Engineer: A tryptophan sits on a strand of this target, with valines and arginines nearby. The protein is a tissue inhibitor of metalloproteinase from Brevundimonas, possibly just one domain of it.

Target: MFQAAVLAISLGLAAPAGPACACTCLPPDPADQVDEADVIFVGRVERVVRVGQAGGRPISATVFRIERSLKGDVGTWTAVRHQSGDSSLCGMQFDRDREHVVFARRAEGRLYAQACSRDWLPLERYEAELIKLQTR

Starting minibinder, 74 residues: GMTMAEFVEKLGGNPEYLPADTTVPPSVLALLPNLVEDPEERREAEDIAYFFLDSDDPEVRRVAQEVLEKLAAQ

Predicted complex (target, then binder):
Amino acid sequence: MFQAAVLAISLGLAAPAGPACACTCLPPDPADQVDEADVIFVGRVERVVRVGQAGGRPISATVFRIERSLKGDVGTWTAVRHQSGDSSLCGMQFDRDREHVVFARRAEGRLYAQACSRDWLPLERYEAELIKLQTR
Amino acid sequence: GMTMAEFVEKLGGNPEYLPADTTVPPSVLALLPNLVEDPEERREAEDIAYFFLDSDDPEVRRVAQEVLEKLAAQ
């Protein structure tokens, strides 16, 4: 008759930890986005090309067909490198079904999109910031 | 970037006698529209030109633009 009183410290249910997102984006200030980019354009996705990897994550170049150049000089088709894959892992994916405002920096002759510098706002907000920079 | 052997292989040619370390020069890339005879070959040529838009060489990128323009005009 000594069943009972193993002190099982039953801690309550641990709150389910959501999947760790290694890349959490706060939308950047649009003035900083336009100022820091070397190239800004409006374009639609034409093709995605796999071009390598970095730190075990795939790197793609998205080829855009350019509708408008807003900052910098770009051709009718422009390739922009980005980390690709799941967005929860900082992968950028461009929607093939809409126009994008693309913010890119040039390094070693290539264009790169930064994971958190997306078109969070309507185009006219970025145009307004570009006008301020051009007229200062 | 793409080697001559890889380029020839993508076009359905035999790369066997090509040097493994030779890159595709802009003058060879510029010939790509002349090699297209049907819509499937045009799509393959477009995919090759899209790859060269990622080049770090501005002359290669410019030629890739011209190739895409010529392919679109066919």

Analyst: Every structure and binding outcome here comes from computation, not measurement.

Engineer: True or false: D56N, R61M and E69Y together strengthen binding.

Analyst: False; predicted binding is essentially unchanged. In a binder loop, N56 rests against target R110 as the aspartate does. On helix 4, M61 loses the arginine's hydrogen bond to the backbone of target G109, but also its proximity to the like charge of target R106. Y69 keeps contact with target W77 and adds a hydrogen bond to T76. Gains and losses may cancel, and the start remains the working design.

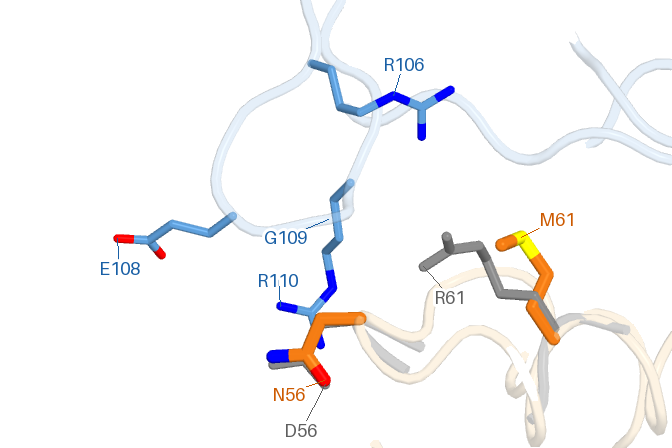
D56N and R61M near target R106, E108, G109 and R110, with old side chains gray, new ones orange and target residues blue. Each close-up shows one of several predicted models, with close polar atoms joined by dashes; only those that persist from model to model count as bonds in the text.

Engineer: Evaluate L53V against the working design.

Analyst: It probably underperforms. L53, on helix 3, lies against target V63 and W77. The mutant adopts a different pose, with its valine meeting target V49 instead. The shorter side chain may be unable to span the original hydrophobic patch.

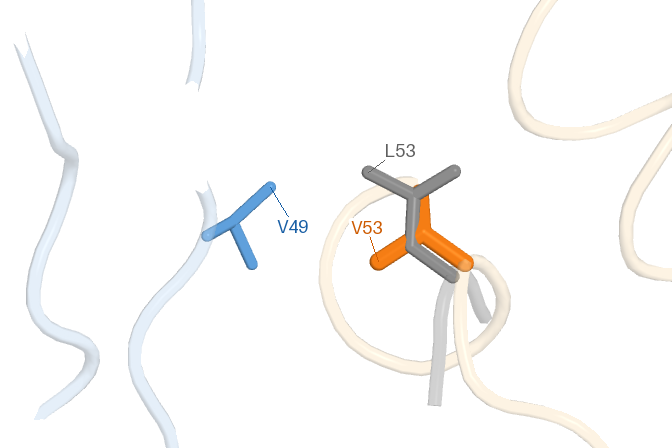
L53V beside target V49, with the old binder laid onto the new pose.

Engineer: How would you describe the impact of Y50W?

Analyst: Strongly negative, most likely. Y50, also on helix 3, hydrogen-bonds to target E46 and nestles against that residue, R47 and V63. With tryptophan, no reliable binding arrangement emerges, suggesting that the double ring is too bulky here.

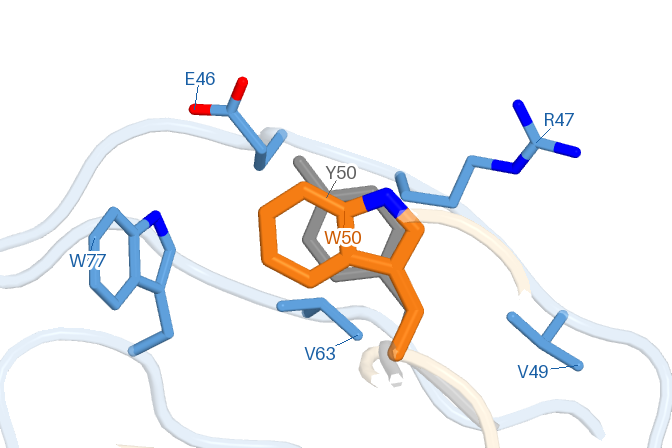
Y50W with target E46, R47, V49, V63 and W77.

Engineer: True or false: the D54H mutant would outperform the working design.

Analyst: False, it is predicted to fall far behind. D54, on helix 3, forms salt bridges with target R81 and R110 and touches V51 and A61. Histidine leaves the binder's placement uncertain, plausibly because it is larger and offers those arginines no negative charge.

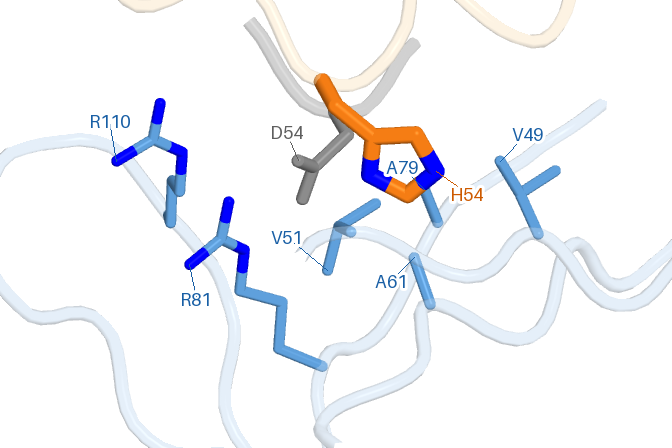
D54H laid onto the earlier pose, near target V51, A61, R81 and R110.

Engineer: Up, down or flat: what does D54E do?

Analyst: Flat, by prediction. The longer glutamate keeps the salt bridge to target R81 and touches A79 and R110, though the R110 salt bridge goes. Elsewhere, binder E46 pairs with target R47, while binder Y50 loses its hydrogen bond. Retaining the charge seems sufficient, but aspartate stays.

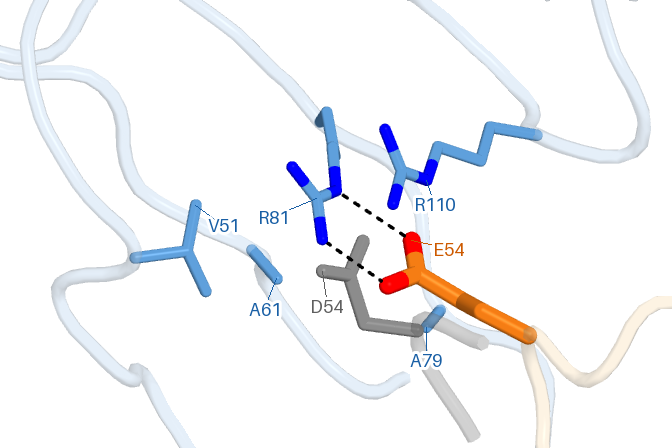
D54E among target V51, A61, A79, R81 and R110.

Engineer: True or false: D54N strengthens binding.

Analyst: False; predicted binding gets much weaker, and the complex cannot be modelled convincingly. Asparagine has nearly the shape of aspartate but cannot make salt bridges to target R81 and R110. Together, the replacements at binder position 54 point to charge as the requirement.

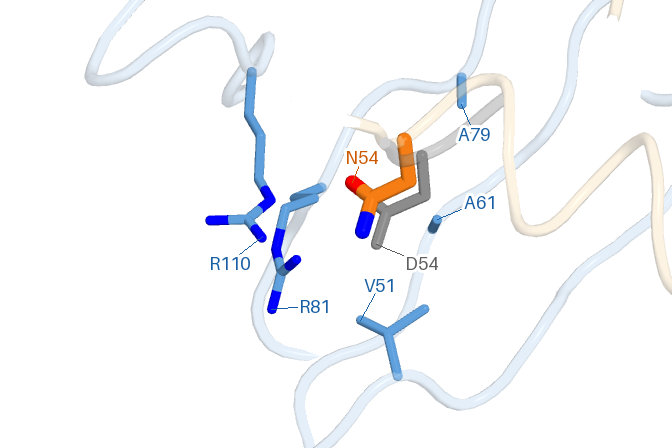
D54N with target V51, A61, A79, R81 and R110.

Engineer: How does T22V compare with the working design?

Analyst: It probably underperforms by a wide margin, with no dependable docking. T22 sits in a binder loop and makes no lasting contact with the target, so the contacts offer no explanation. Its hydroxyl might help shape the loop.

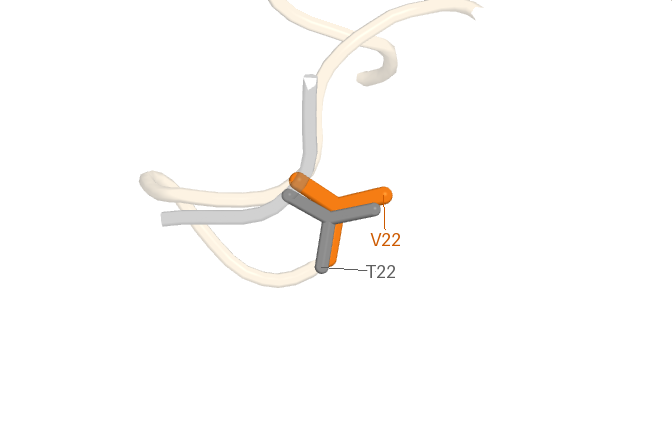
T22V, with no target residue close enough to draw.

Engineer: What is the impact of M4F?

Analyst: Positive, most likely, and this mutant becomes the working design. Neither methionine nor phenylalanine at this helix 1 position has a steady hold on the target. Better packing within the binder is possible, but that is conjecture.

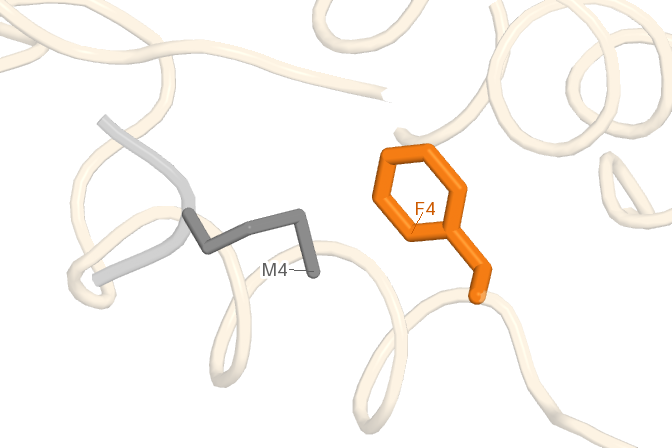
M4F, with the old binder laid onto the new pose and no target residue close enough to draw.

Engineer: True or false: E46F, D47E and Y50F together would beat the working design.

Analyst: True, they are predicted to, and all three carry forward. On helix 3, binder position 46 goes from no steady contact to resting a ring against target W77. Binder E47 preserves the salt bridge to target R47. F50 gives up the tyrosine's hydrogen bond but keeps its neighbours on the target, E46, R47 and V63, and adds W77. More hydrophobic cover for that tryptophan may help, though no single replacement can take the credit.

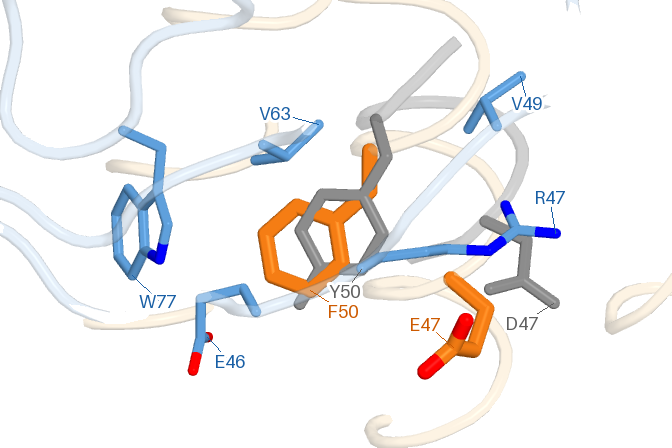
Y50F and D47E with target E46, R47, V49, V63 and W77.

Engineer: Up, down or flat for S55G?

Analyst: Up, in the predictions, so glycine joins the working design. In the loop after helix 3, both residues make a backbone hydrogen bond with target R110. Binder F51 and D54 now also engage target R50, although binder D56 loses a salt bridge to target R81. Glycine's flexibility may let the end of the helix settle closer.

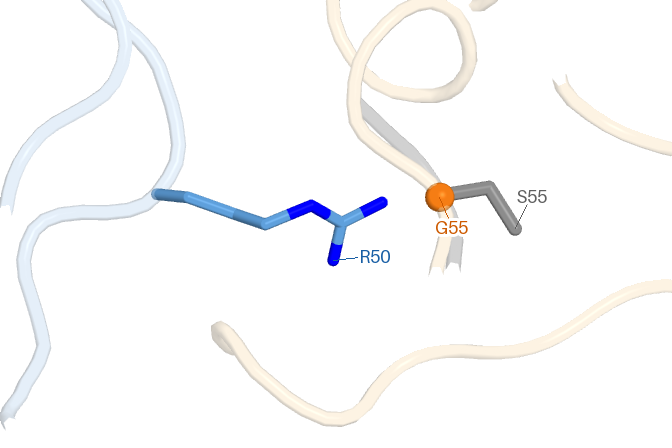
S55G near target R50.

Engineer: True or false: E16Y strengthens binding.

Analyst: False; computed binding is about the same, and glutamate stays. This binder loop position makes a backbone hydrogen bond with target R47 either way, which may explain why the side chain matters little here.

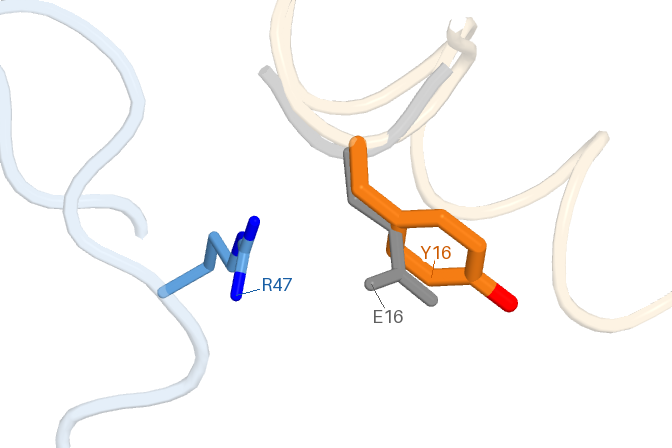
E16Y beside target R47.

Engineer: Evaluate F52L, L53H and A72L together.

Analyst: They probably fall far short of the working design, and the mutant finds no trustworthy placement. On helix 3, F52 only grazes target R50, while L53 lies against target V63 and W77. A72, on helix 4, also meets that tryptophan. A polar histidine or a bulkier leucine could disturb this patch, or losing F52 could unsettle the binder; the effects cannot be separated.

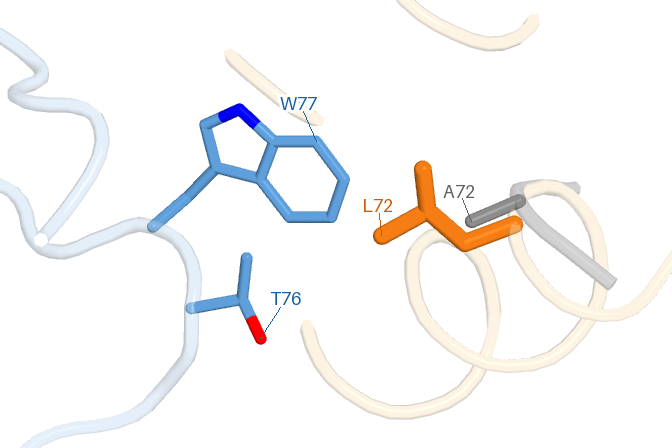
A72L laid onto the earlier pose, near target T76 and W77.

Engineer: How would you describe the impact of F52E?

Analyst: Very negative, most likely. Glutamate loses even the phenylalanine's faint contact with target R50, and the binder shifts. Binder F46 leaves target W77, and binder A20 and F51 lose backbone hydrogen bonds with target R50. Since F52 itself contributes so little contact, its ring may support the binder's fold.

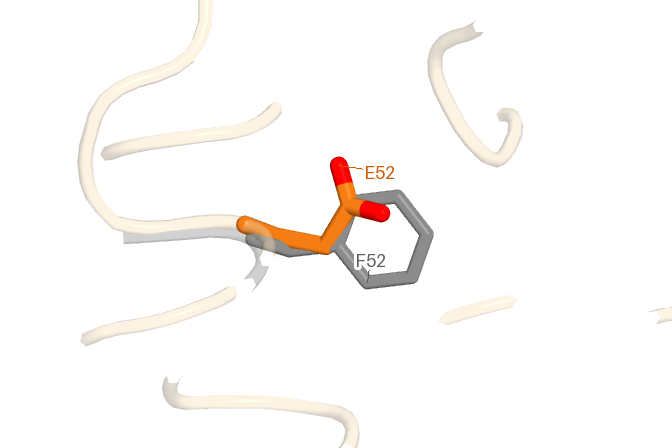
F52E, with the old binder laid onto the new pose and no target residue close enough to draw.

Engineer: True or false: F51D would outperform the working design.

Analyst: False, it is expected to do far worse. F51, on helix 3, lies against target R50 and shares a backbone hydrogen bond with it. Aspartate merely brushes target R47 and V49, and binder A20 and D54 also lose their hydrogen bonds with R50. That arginine seems to favor a broad surface here over a small opposite charge.

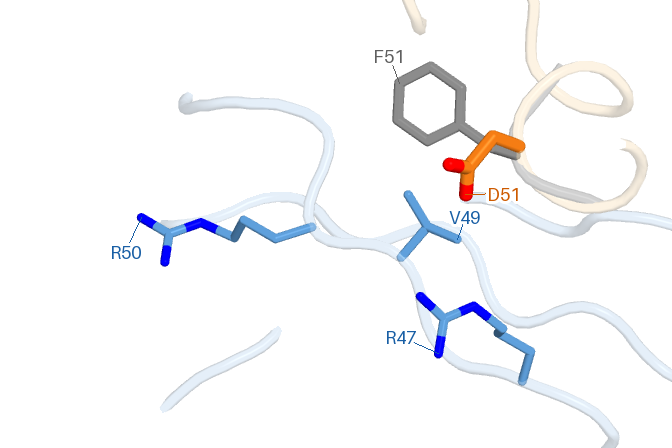
F51D with target R47, V49 and R50.

Engineer: Up, down or flat for E47V?

Analyst: Up, as modelled, and valine enters the working design. This helix 3 position gives up its salt bridge to target R47 but stays against it, while binder E16 takes over the charge pairing. Valine may suit the nonpolar stem of the arginine while the loop serves its charged tip.

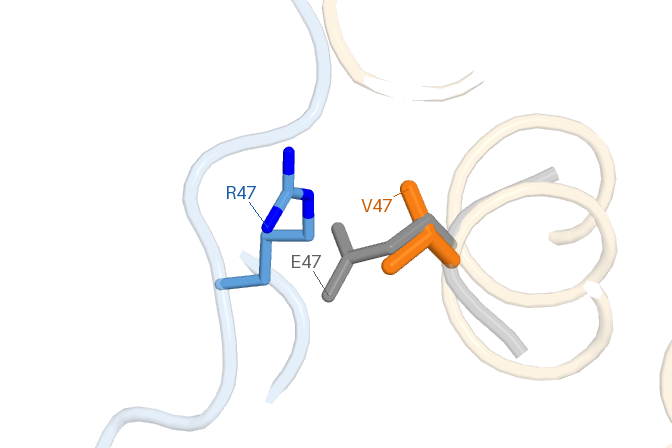
E47V beside target R47.

Engineer: True or false: F50R strengthens binding.

Analyst: False; predicted binding drops sharply. Binder F50 fits among target E46, R47, V63 and W77, whereas arginine yields no credible complex. It could in principle pair with target E46, but would bring a positive charge beside R47 and onto a hydrophobic patch. With the tryptophan result, this suggests a place for a single aromatic ring.

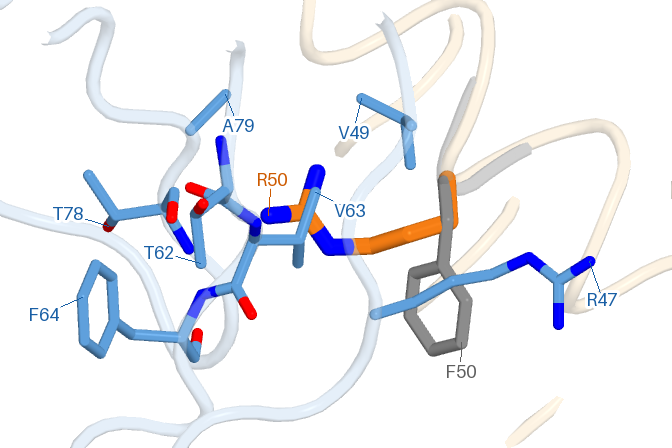
F50R laid onto the earlier pose, near target R47, V49, V63 and A79.

Engineer: How does R61L compare with the working design?

Analyst: It probably does much worse, with the binding geometry left unresolved. R61, on helix 4, now hydrogen-bonds to the backbone of target E108 and leans against R110 despite their like charges. Leucine cannot donate that bond. Yet methionine is tolerated in the earlier triple mutant, so leucine's branched shape or the changed surroundings may also matter.

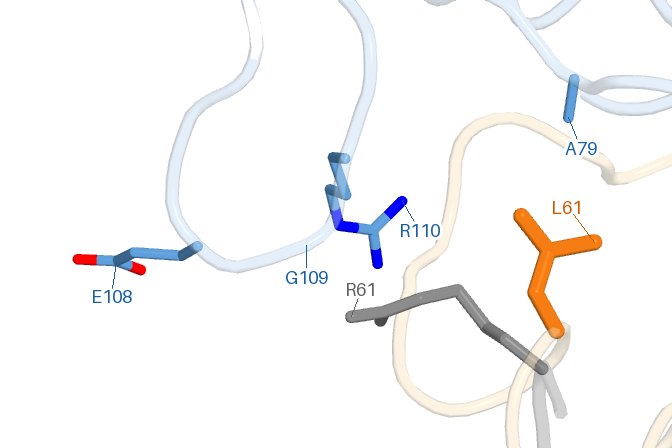
R61L laid onto the earlier pose, near target A79, E108, G109 and R110.

Engineer: Which design is best overall?

Analyst: The one carrying M4F, E46F, D47V, Y50F and S55G relative to the start. It is predicted to bind far better than the starting design, with a confidently modelled interface.

Final sequence: GMTFAEFVEKLGGNPEYLPADTTVPPSVLALLPNLVEDPEERREAFVIAFFFLDGDDPEVRRVAQEVLEKLAAQ

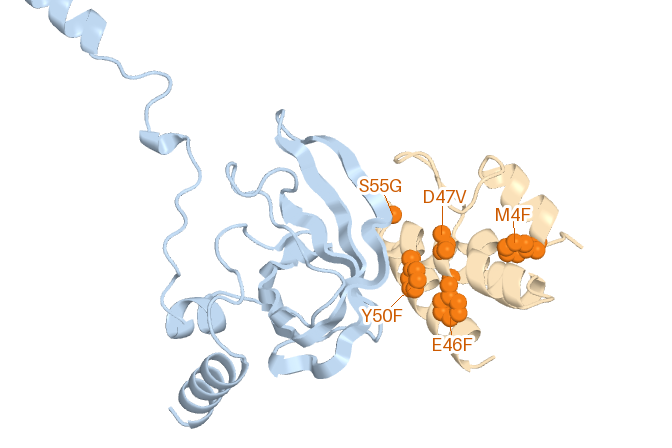
The final complex, target pale blue and binder pale orange, with side chains that differ from the start as orange spheres.

Engineer: What does this target want from a binder?

Analyst: The predictions favor hydrophobic cover for target W77, supplied by binder F46, F50, L53, L68 and A72, with F50 and L53 also reaching target V63. Binder position 50 suits a single aromatic ring, and 53 prefers leucine to valine.

They also favor distinct partners for the target's arginines. Binder position 54 needs an acid, and its aspartate bridges target R50, R81 and R110 in the final design. Binder F51 supplies a surface for target R50, while binder V47 and E16 share target R47. Glycine suits the loop at binder position 55, and binder R61 reaches the target backbone at E108.

On the binder, they argue against removing the charge at 54, tryptophan or arginine at 50, acids at 51 or 52, and leucine at 61. Positions with little or no target contact deserve care too: the predictions favor keeping binder F4, T22 and F52.